# Nanobody edits against a Colossusvirus EFTs/EF1B dimerisation domain-containing protein

The target was the translation elongation factor EFTs/EF1B dimerisation domain-containing protein from Colossusvirus, possibly a single domain of it.

Target sequence: MSVGRISTYTHSDKITPNKGAAVVKVTCQTDFAAKTDEFIAFADKVAKFSFASLVVAGDISGWKQVIESFPDLEEERQALSKTLKETVTVEDIVILTL

Starting nanobody, numbered sequentially along the chain: QVKLEESGGGSVQTGGSLRLTCAASGRTSGIIVMGWFRQAPGKEREFVSGITWSSGVTGYADSVKGRFTISRDNAKNTVDLQMNSLKPEDTAIYYCAAFDLSSGGGPYELREYWGQGTQVTVSS

Every structure described here, and every gain, loss or lack of change, was a computational estimate rather than a measurement.

## Trial 1: asparagine in place of Val57, proline in place of Gly105

This variant was predicted to associate with the target more readily than the starting design, and became the running best. In CDR2, Val57 had rested against target Glu68 and Ser69, whereas the asparagine amide hydrogen-bonded to their backbone. Position 105 in CDR3 made no lasting contact either way, though proline may have stiffened the loop. Either edit could have been responsible.

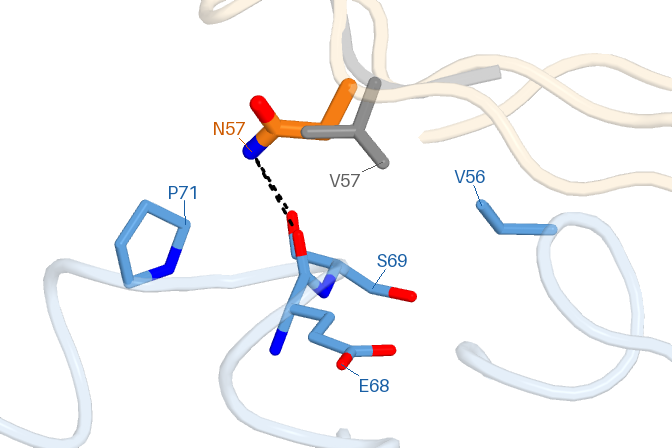
Asparagine in place of binder Val57 near target Glu68 and Ser69, with the old side chain gray, the new one orange and target residues blue. Throughout, dashed lines are the polar contacts of just the one model drawn; the discussion ignores those that don't recur across predictions.

## Trial 2: threonine in place of Ser54, glycine in place of Tyr108

The predicted effect on the binder's hold was a tightening, and both edits were kept. Position 54 in CDR2 had no stable contact before or after. In CDR3, Tyr108 had bonded to target Lys48 through its own backbone, and glycine did the same. The ring thus seemed dispensable, but the contacts did not explain the gain.

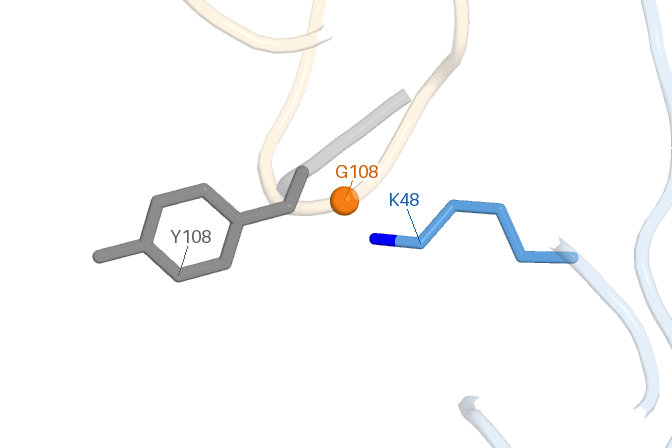
Glycine in place of binder Tyr108, near target Lys48.

## Trial 3: serine in place of Asn57, glutamate in place of Leu110

With these edits, the binder was expected to bind far less tightly than the running best. Ser57 still touched target Ser69 but lacked asparagine's hydrogen bond. Leu110 in CDR3 had lain against target Tyr9, Lys48 and Ala52, with a backbone bond to Tyr9. Glutamate met target Lys14 instead, the pose shifted, and binder Gly108 lost its bond. A charge probably suited leucine's largely nonpolar site poorly, although the serine may have contributed.

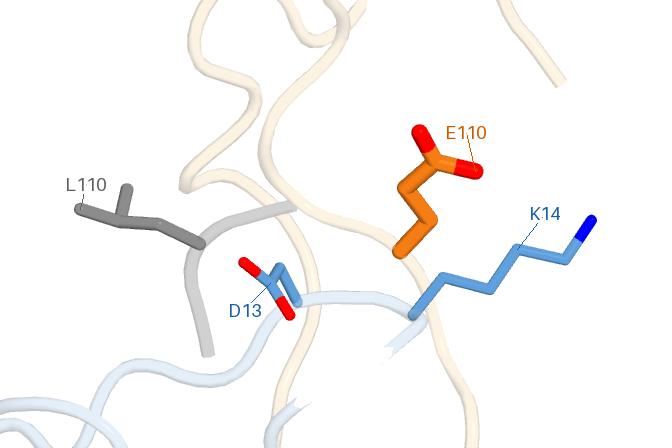
Glutamate in place of binder Leu110 near target Asp13 and Lys14, with the old binder laid onto the new pose.

## Trial 4: proline in place of Val33

This CDR1 variant was predicted to associate less readily than the running best. Valine had covered a hydrophobic patch of target Val55, Val56 and Phe70, of which proline reached only Phe70. Binder Ile32, Thr52 and Asn57 also lost contacts, though others appeared elsewhere. Proline's constrained backbone may have disturbed the surrounding loops.

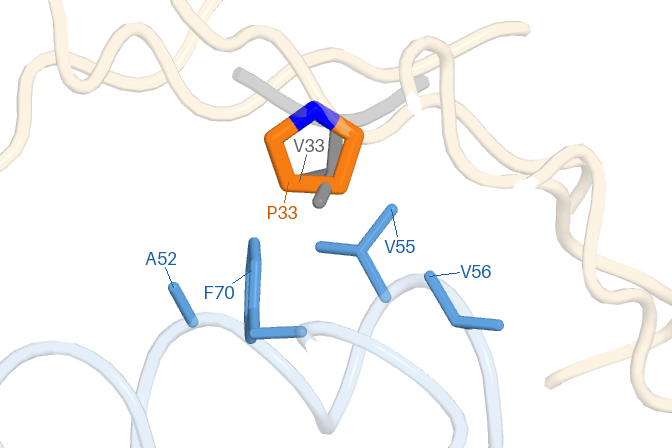
Proline in place of binder Val33, near target Val55, Val56 and Phe70.

## Trial 5: glutamine in place of Glu112

The modelled hold on the target became much looser. Glu112 in CDR3 had formed a salt bridge with target Lys19 and a hydrogen bond with His11, despite lying near the negative Asp13. Glutamine, similar in size but neutral, only grazed target His11 and Asp13. The attraction to the lysine apparently outweighed any repulsion from the aspartate.

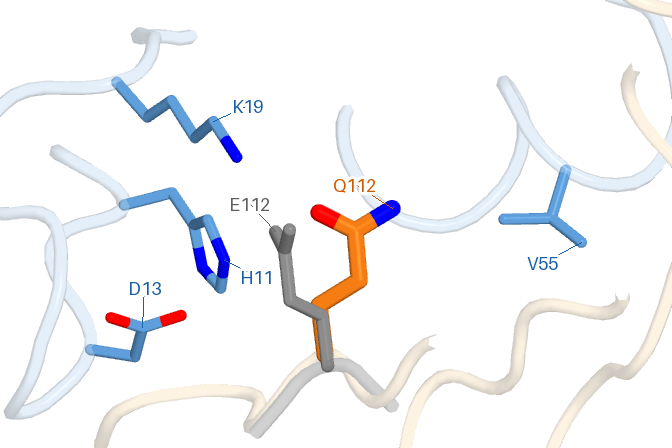
Glutamine in place of binder Glu112, near target His11, Asp13 and Lys19.

## Trial 6: asparagine in place of Ile32, arginine in place of Asn57, tyrosine in place of Leu110

With an edit in each CDR, the binder was expected to bind far less tightly, and no reliable placement emerged. Previously, Ile32 had contacted target Phe49, Asn57 had bonded to Ser69, and Leu110 had sat by Tyr9 and Ala52. A polar amide was plausibly a poor partner for the phenylalanine ring, but the three effects could not be separated.

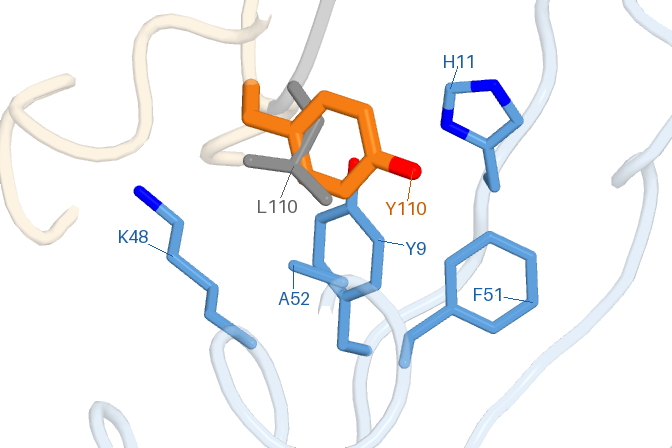
Tyrosine in place of binder Leu110, with target Tyr9, Lys48 and Ala52.

## Trial 7: tyrosine in place of Leu101

This CDR3 variant was predicted to associate about as readily as the running best, and was not kept. Leucine had leaned on target Lys48 and Phe49, while tyrosine leaned on Lys45 and Phe49. This helix face seemed to accept either an aliphatic or an aromatic partner.

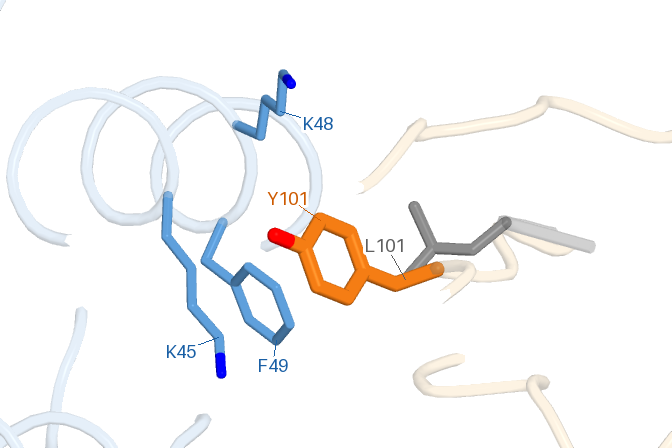
Tyrosine in place of binder Leu101, near target Lys45, Lys48 and Phe49.

## Trial 8: isoleucine in place of Val33, arginine in place of Gly50

The predicted hold was far looser, and the binder's position was uncertain. Val33 had contacted target Val55 and Val56, and Gly50 in CDR2 had just brushed the same pair. Both edits added bulk there, and arginine also brought charge to a nonpolar surface, so crowding was a likely cause.

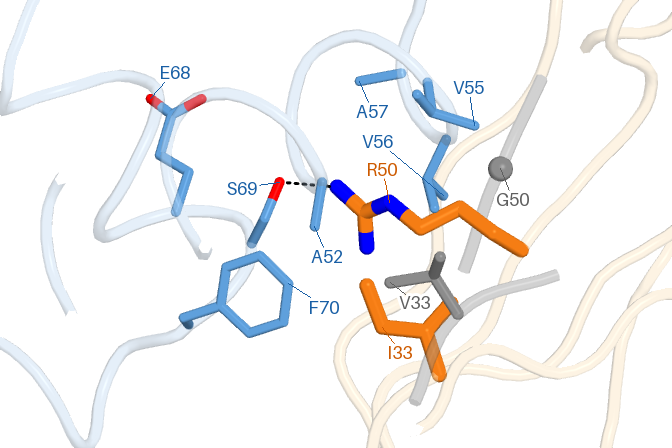
Isoleucine in place of binder Val33 and arginine in place of Gly50, with target Val55, Val56 and Phe70.

## Trial 9: alanine in place of Val33, serine in place of Thr52, phenylalanine in place of Asn57

With these edits, the binder was expected to bind more tightly, and it became the running best. Of valine's three partners, Ala33 kept only target Val55. Thr52 in CDR2 had pressed on target Val56, Ser69 and Phe70, whereas serine hydrogen-bonded to the Ser69 backbone. Phe57 gave up asparagine's bond and lay against target Val56 and Glu68.

Binder Ser55 also gained bonds to the backbone of target Glu68 and Ser69. The smaller side chains may have let CDR2 settle closer, but no edit was tested alone.

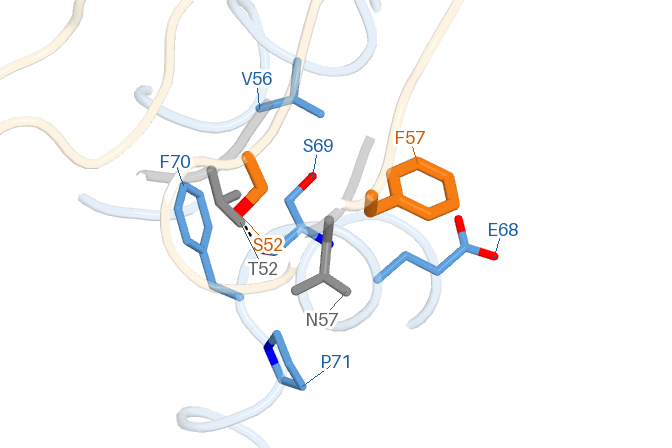
Phenylalanine in place of binder Asn57 and serine in place of Thr52, near target Val56, Glu68 and Ser69.

## Trial 10: methionine in place of Ala33, glycine in place of Ser52

This variant was predicted to associate far less readily than the running best, with no trustworthy arrangement of the complex. Methionine put a long side chain where alanine had met target Val55, and glycine removed the hydroxyl suited to bonding with target Ser69. Either could have been costly.

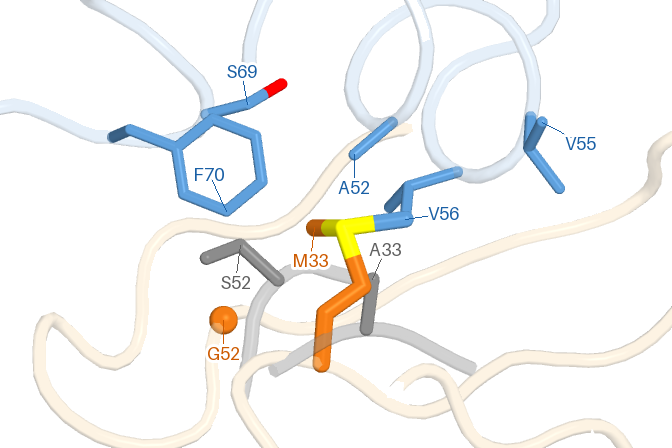
Methionine in place of binder Ala33 and glycine in place of Ser52, with target Val55 and Ser69.

## Trial 11: histidine in place of Ser55, tyrosine in place of Phe99, aspartate in place of Glu109

The computed effect was a looser hold. His55 kept serine's contact with target Pro71 but lost its bonds to the Glu68 and Ser69 backbone. In CDR3, Tyr99 touched target Phe51, Ala52 and Val55 as phenylalanine had, and position 109 stayed marginal. The lost bonds were the most visible explanation, though not an isolated one.

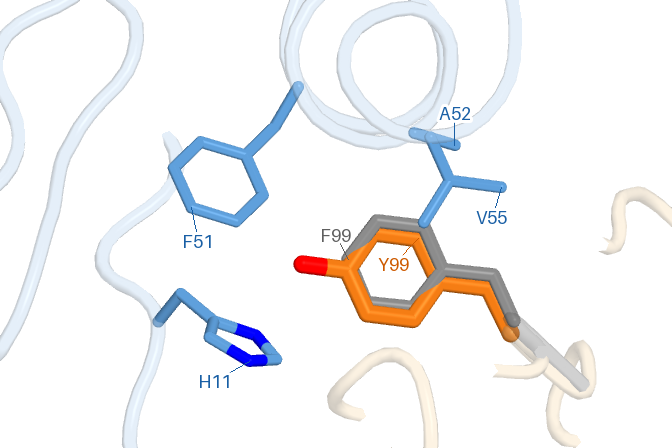
Tyrosine in place of binder Phe99, near target Phe51, Ala52 and Val55.

## Trial 12: asparagine in place of Ser52

With this edit, the binder was expected to bind less tightly. Asparagine still bonded to the target Ser69 backbone and now touched Phe70, but binder Ser55 lost its bonds to target Glu68 and Ser69. The larger side chain may have displaced its neighbor.

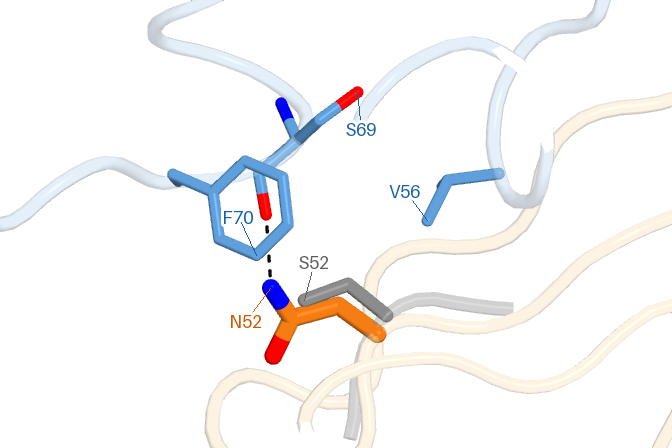
Asparagine in place of binder Ser52, near target Ser69 and Phe70.

## Trial 13: phenylalanine in place of Ala33, isoleucine in place of Thr54

This variant was predicted to associate far less readily than the running best, and could not be placed with confidence. Ala33 had contacted target Val55, while Thr54 had only skimmed Ser69 and Phe70. Like isoleucine and methionine before it, the ring may have overfilled position 33, although each came with a second edit.

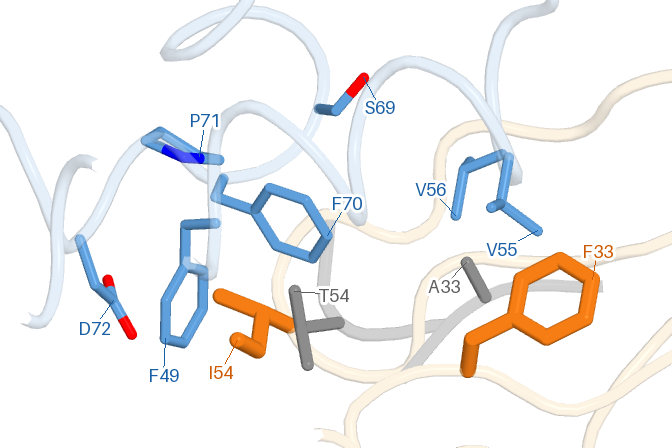
Phenylalanine in place of binder Ala33 and isoleucine in place of Thr54, with target Val55, Ser69 and Phe70.

## Trial 14: asparagine in place of Gly35

The predicted hold became tighter, and this CDR1 edit joined the running best. Glycine had scarcely reached target Val55, whereas asparagine hydrogen-bonded to its backbone. Binder Gly50 gained a backbone-to-backbone bond with target Val56, and framework Arg45 formed a salt bridge with target Asp13, though close to the positive Lys19. Some packing on the two target valines was lost, so the polar gains apparently counted for more.

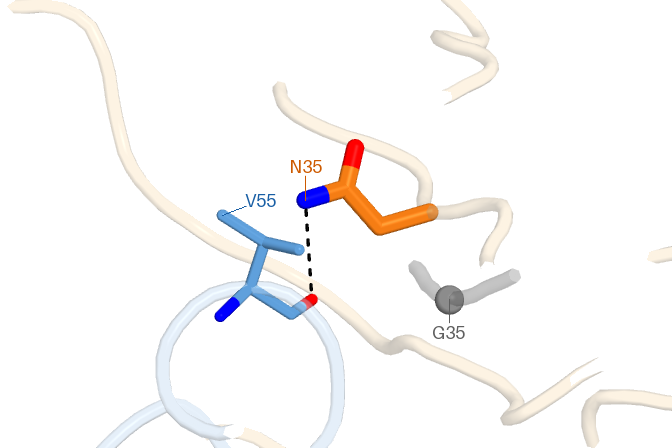
Asparagine in place of binder Gly35, near target Val55.

## Trial 15: aspartate in place of Gly108, glutamine in place of Glu112

With these CDR3 edits, the binder was expected to bind far less tightly. Asp108 lost glycine's backbone bond to target Lys48. Gln112 kept the bond to target His11 but not the salt bridge to Lys19, and binder Arg45 and Gly50 lost their recent links. Glutamine alone had been very costly in trial 5, making it the likelier cause.

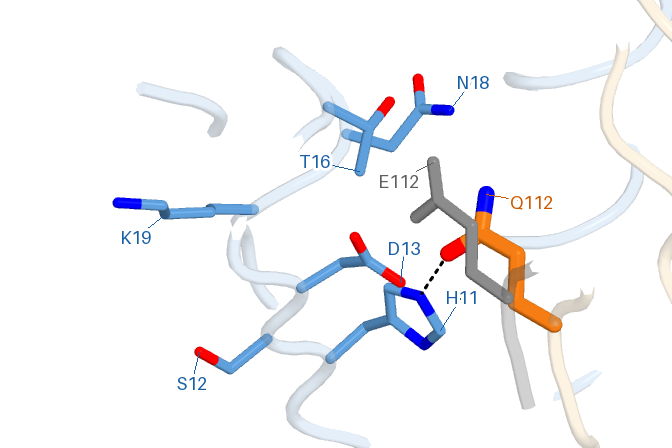
Glutamine in place of binder Glu112, near target His11, Asp13 and Lys19.

## Trial 16: leucine in place of Ile32, isoleucine in place of Ser55, asparagine in place of Gly59

This variant was predicted to associate far less readily than the running best, and its geometry remained unresolved. Ile32 had contacted target Phe49 and Phe70, and Gly59 in CDR2 had lightly touched Val56 and Ala57. Isoleucine lacked the hydroxyl that let Ser55 bond to target Glu68 and Ser69, but altered shape at the other positions could also have mattered.

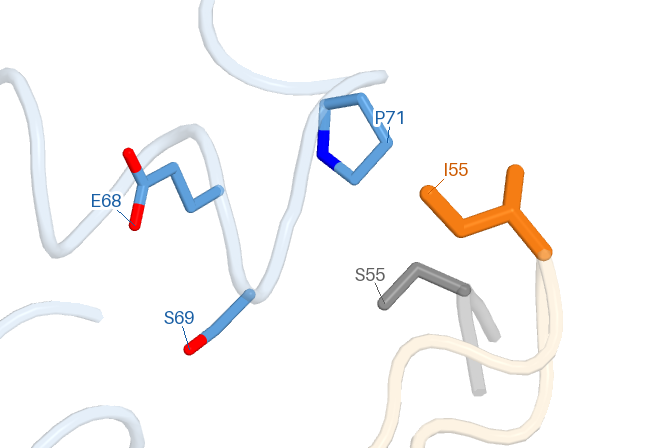
Isoleucine in place of binder Ser55, with target Glu68, Ser69 and Pro71.

## Trial 17: arginine in place of Phe99

The modelled hold became much looser. Phenylalanine had rested on target His11 and Val55, and arginine retained only Val55. Binder Asn35 lost its hydrogen bond and Arg45 its salt bridge. A flexible, charged side chain was probably a poor substitute for a ring on this largely nonpolar surface.

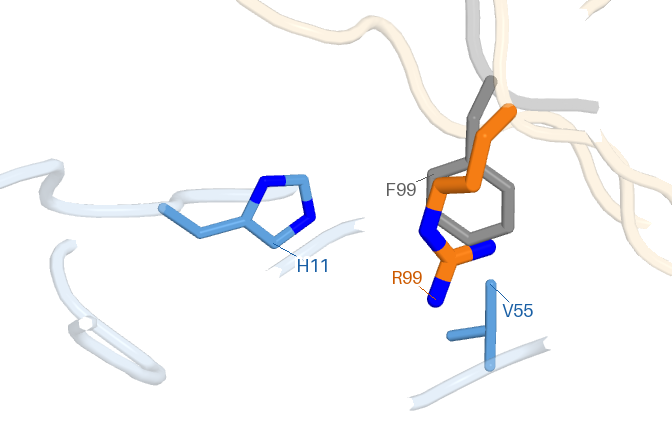
Arginine in place of binder Phe99, near target His11 and Val55.

## Trial 18: aspartate in place of Gly108, tryptophan in place of Leu110

With these edits, the binder was expected to bind about as tightly as the running best, and neither was kept. Asp108 lost the bond to target Lys48. Tryptophan left leucine's site by target Tyr9, His11, Lys48 and Ala52 for the loop of Ser12, Asp13 and Lys14. That new surface, with extra CDR1 packing, may have offset the losses, which included the binder's Arg45 salt bridge.

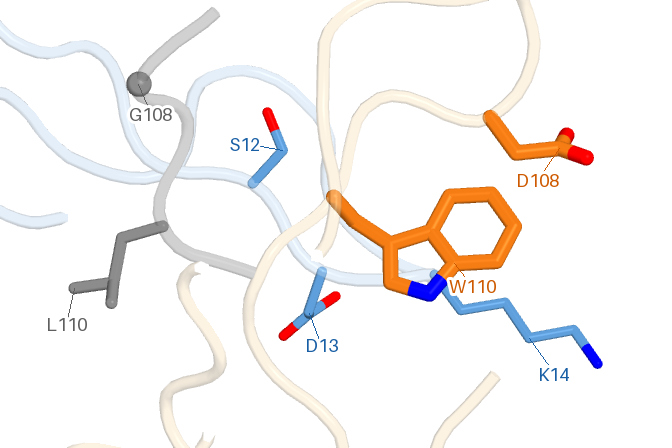
Tryptophan in place of binder Leu110 and aspartate in place of Gly108 near target Ser12, Asp13 and Lys14, with the old binder laid onto the new pose.

## Trial 19: isoleucine in place of Leu101

This variant was predicted to associate about as readily as the running best, which stayed unchanged. Both isomers lay against target Lys48 and Phe49, suggesting that exact side-chain shape mattered little here.

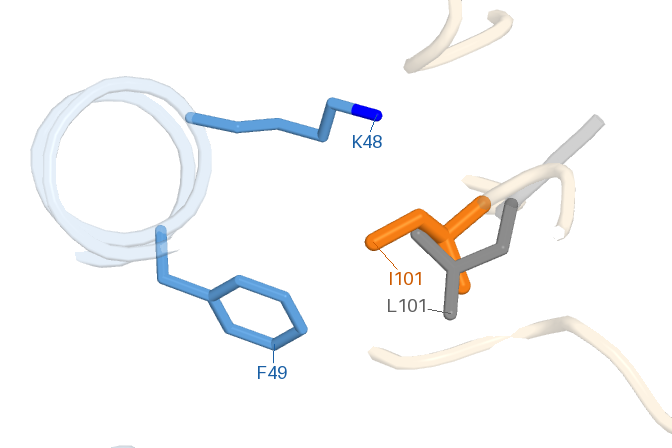
Isoleucine in place of binder Leu101, near target Lys48 and Phe49.

## The final design

The overall best came from trial 14 and carried Ala33, Asn35, Ser52, Thr54, Phe57, Pro105 and Gly108. It was predicted to bind far more tightly than the starting nanobody, with a confidently modelled interface.

Final sequence: QVKLEESGGGSVQTGGSLRLTCAASGRTSGIIAMNWFRQAPGKEREFVSGISWTSGFTGYADSVKGRFTISRDNAKNTVDLQMNSLKPEDTAIYYCAAFDLSSGPGPGELREYWGQGTQVTVSS

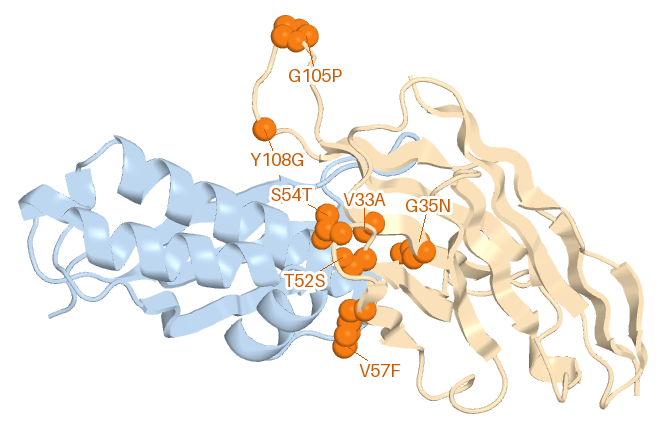
The final complex, with the target pale blue, the binder pale orange and side chains that differ from the start as orange spheres.

## What the predictions favored

The predictions favored nonpolar cover for the target's helical surface: binder Ile32 on Phe49 and Phe70, framework Phe47 on Val56 and Ala57, Phe99 on His11 and Val55, and Leu110 on Tyr9 and Ala52. Position 101 accepted leucine, isoleucine or tyrosine against target Phe49.

They also favored compact polar side chains that reached the target backbone, with binder Asn35 bonding to Val55, and Ser52 and Ser55 to the Glu68–Ser69 stretch, flanked by binder Phe57. A negative charge at binder position 112, paired with target Lys19, was among the best-supported preferences.

The clearest things to avoid were neutralizing Glu112, arginine at 99, proline at 33 and asparagine at 52. Evidence from combined edits also argued, less firmly, against bulk at binder positions 33 and 50, losing the Ser55 hydroxyl, and glutamate at 110.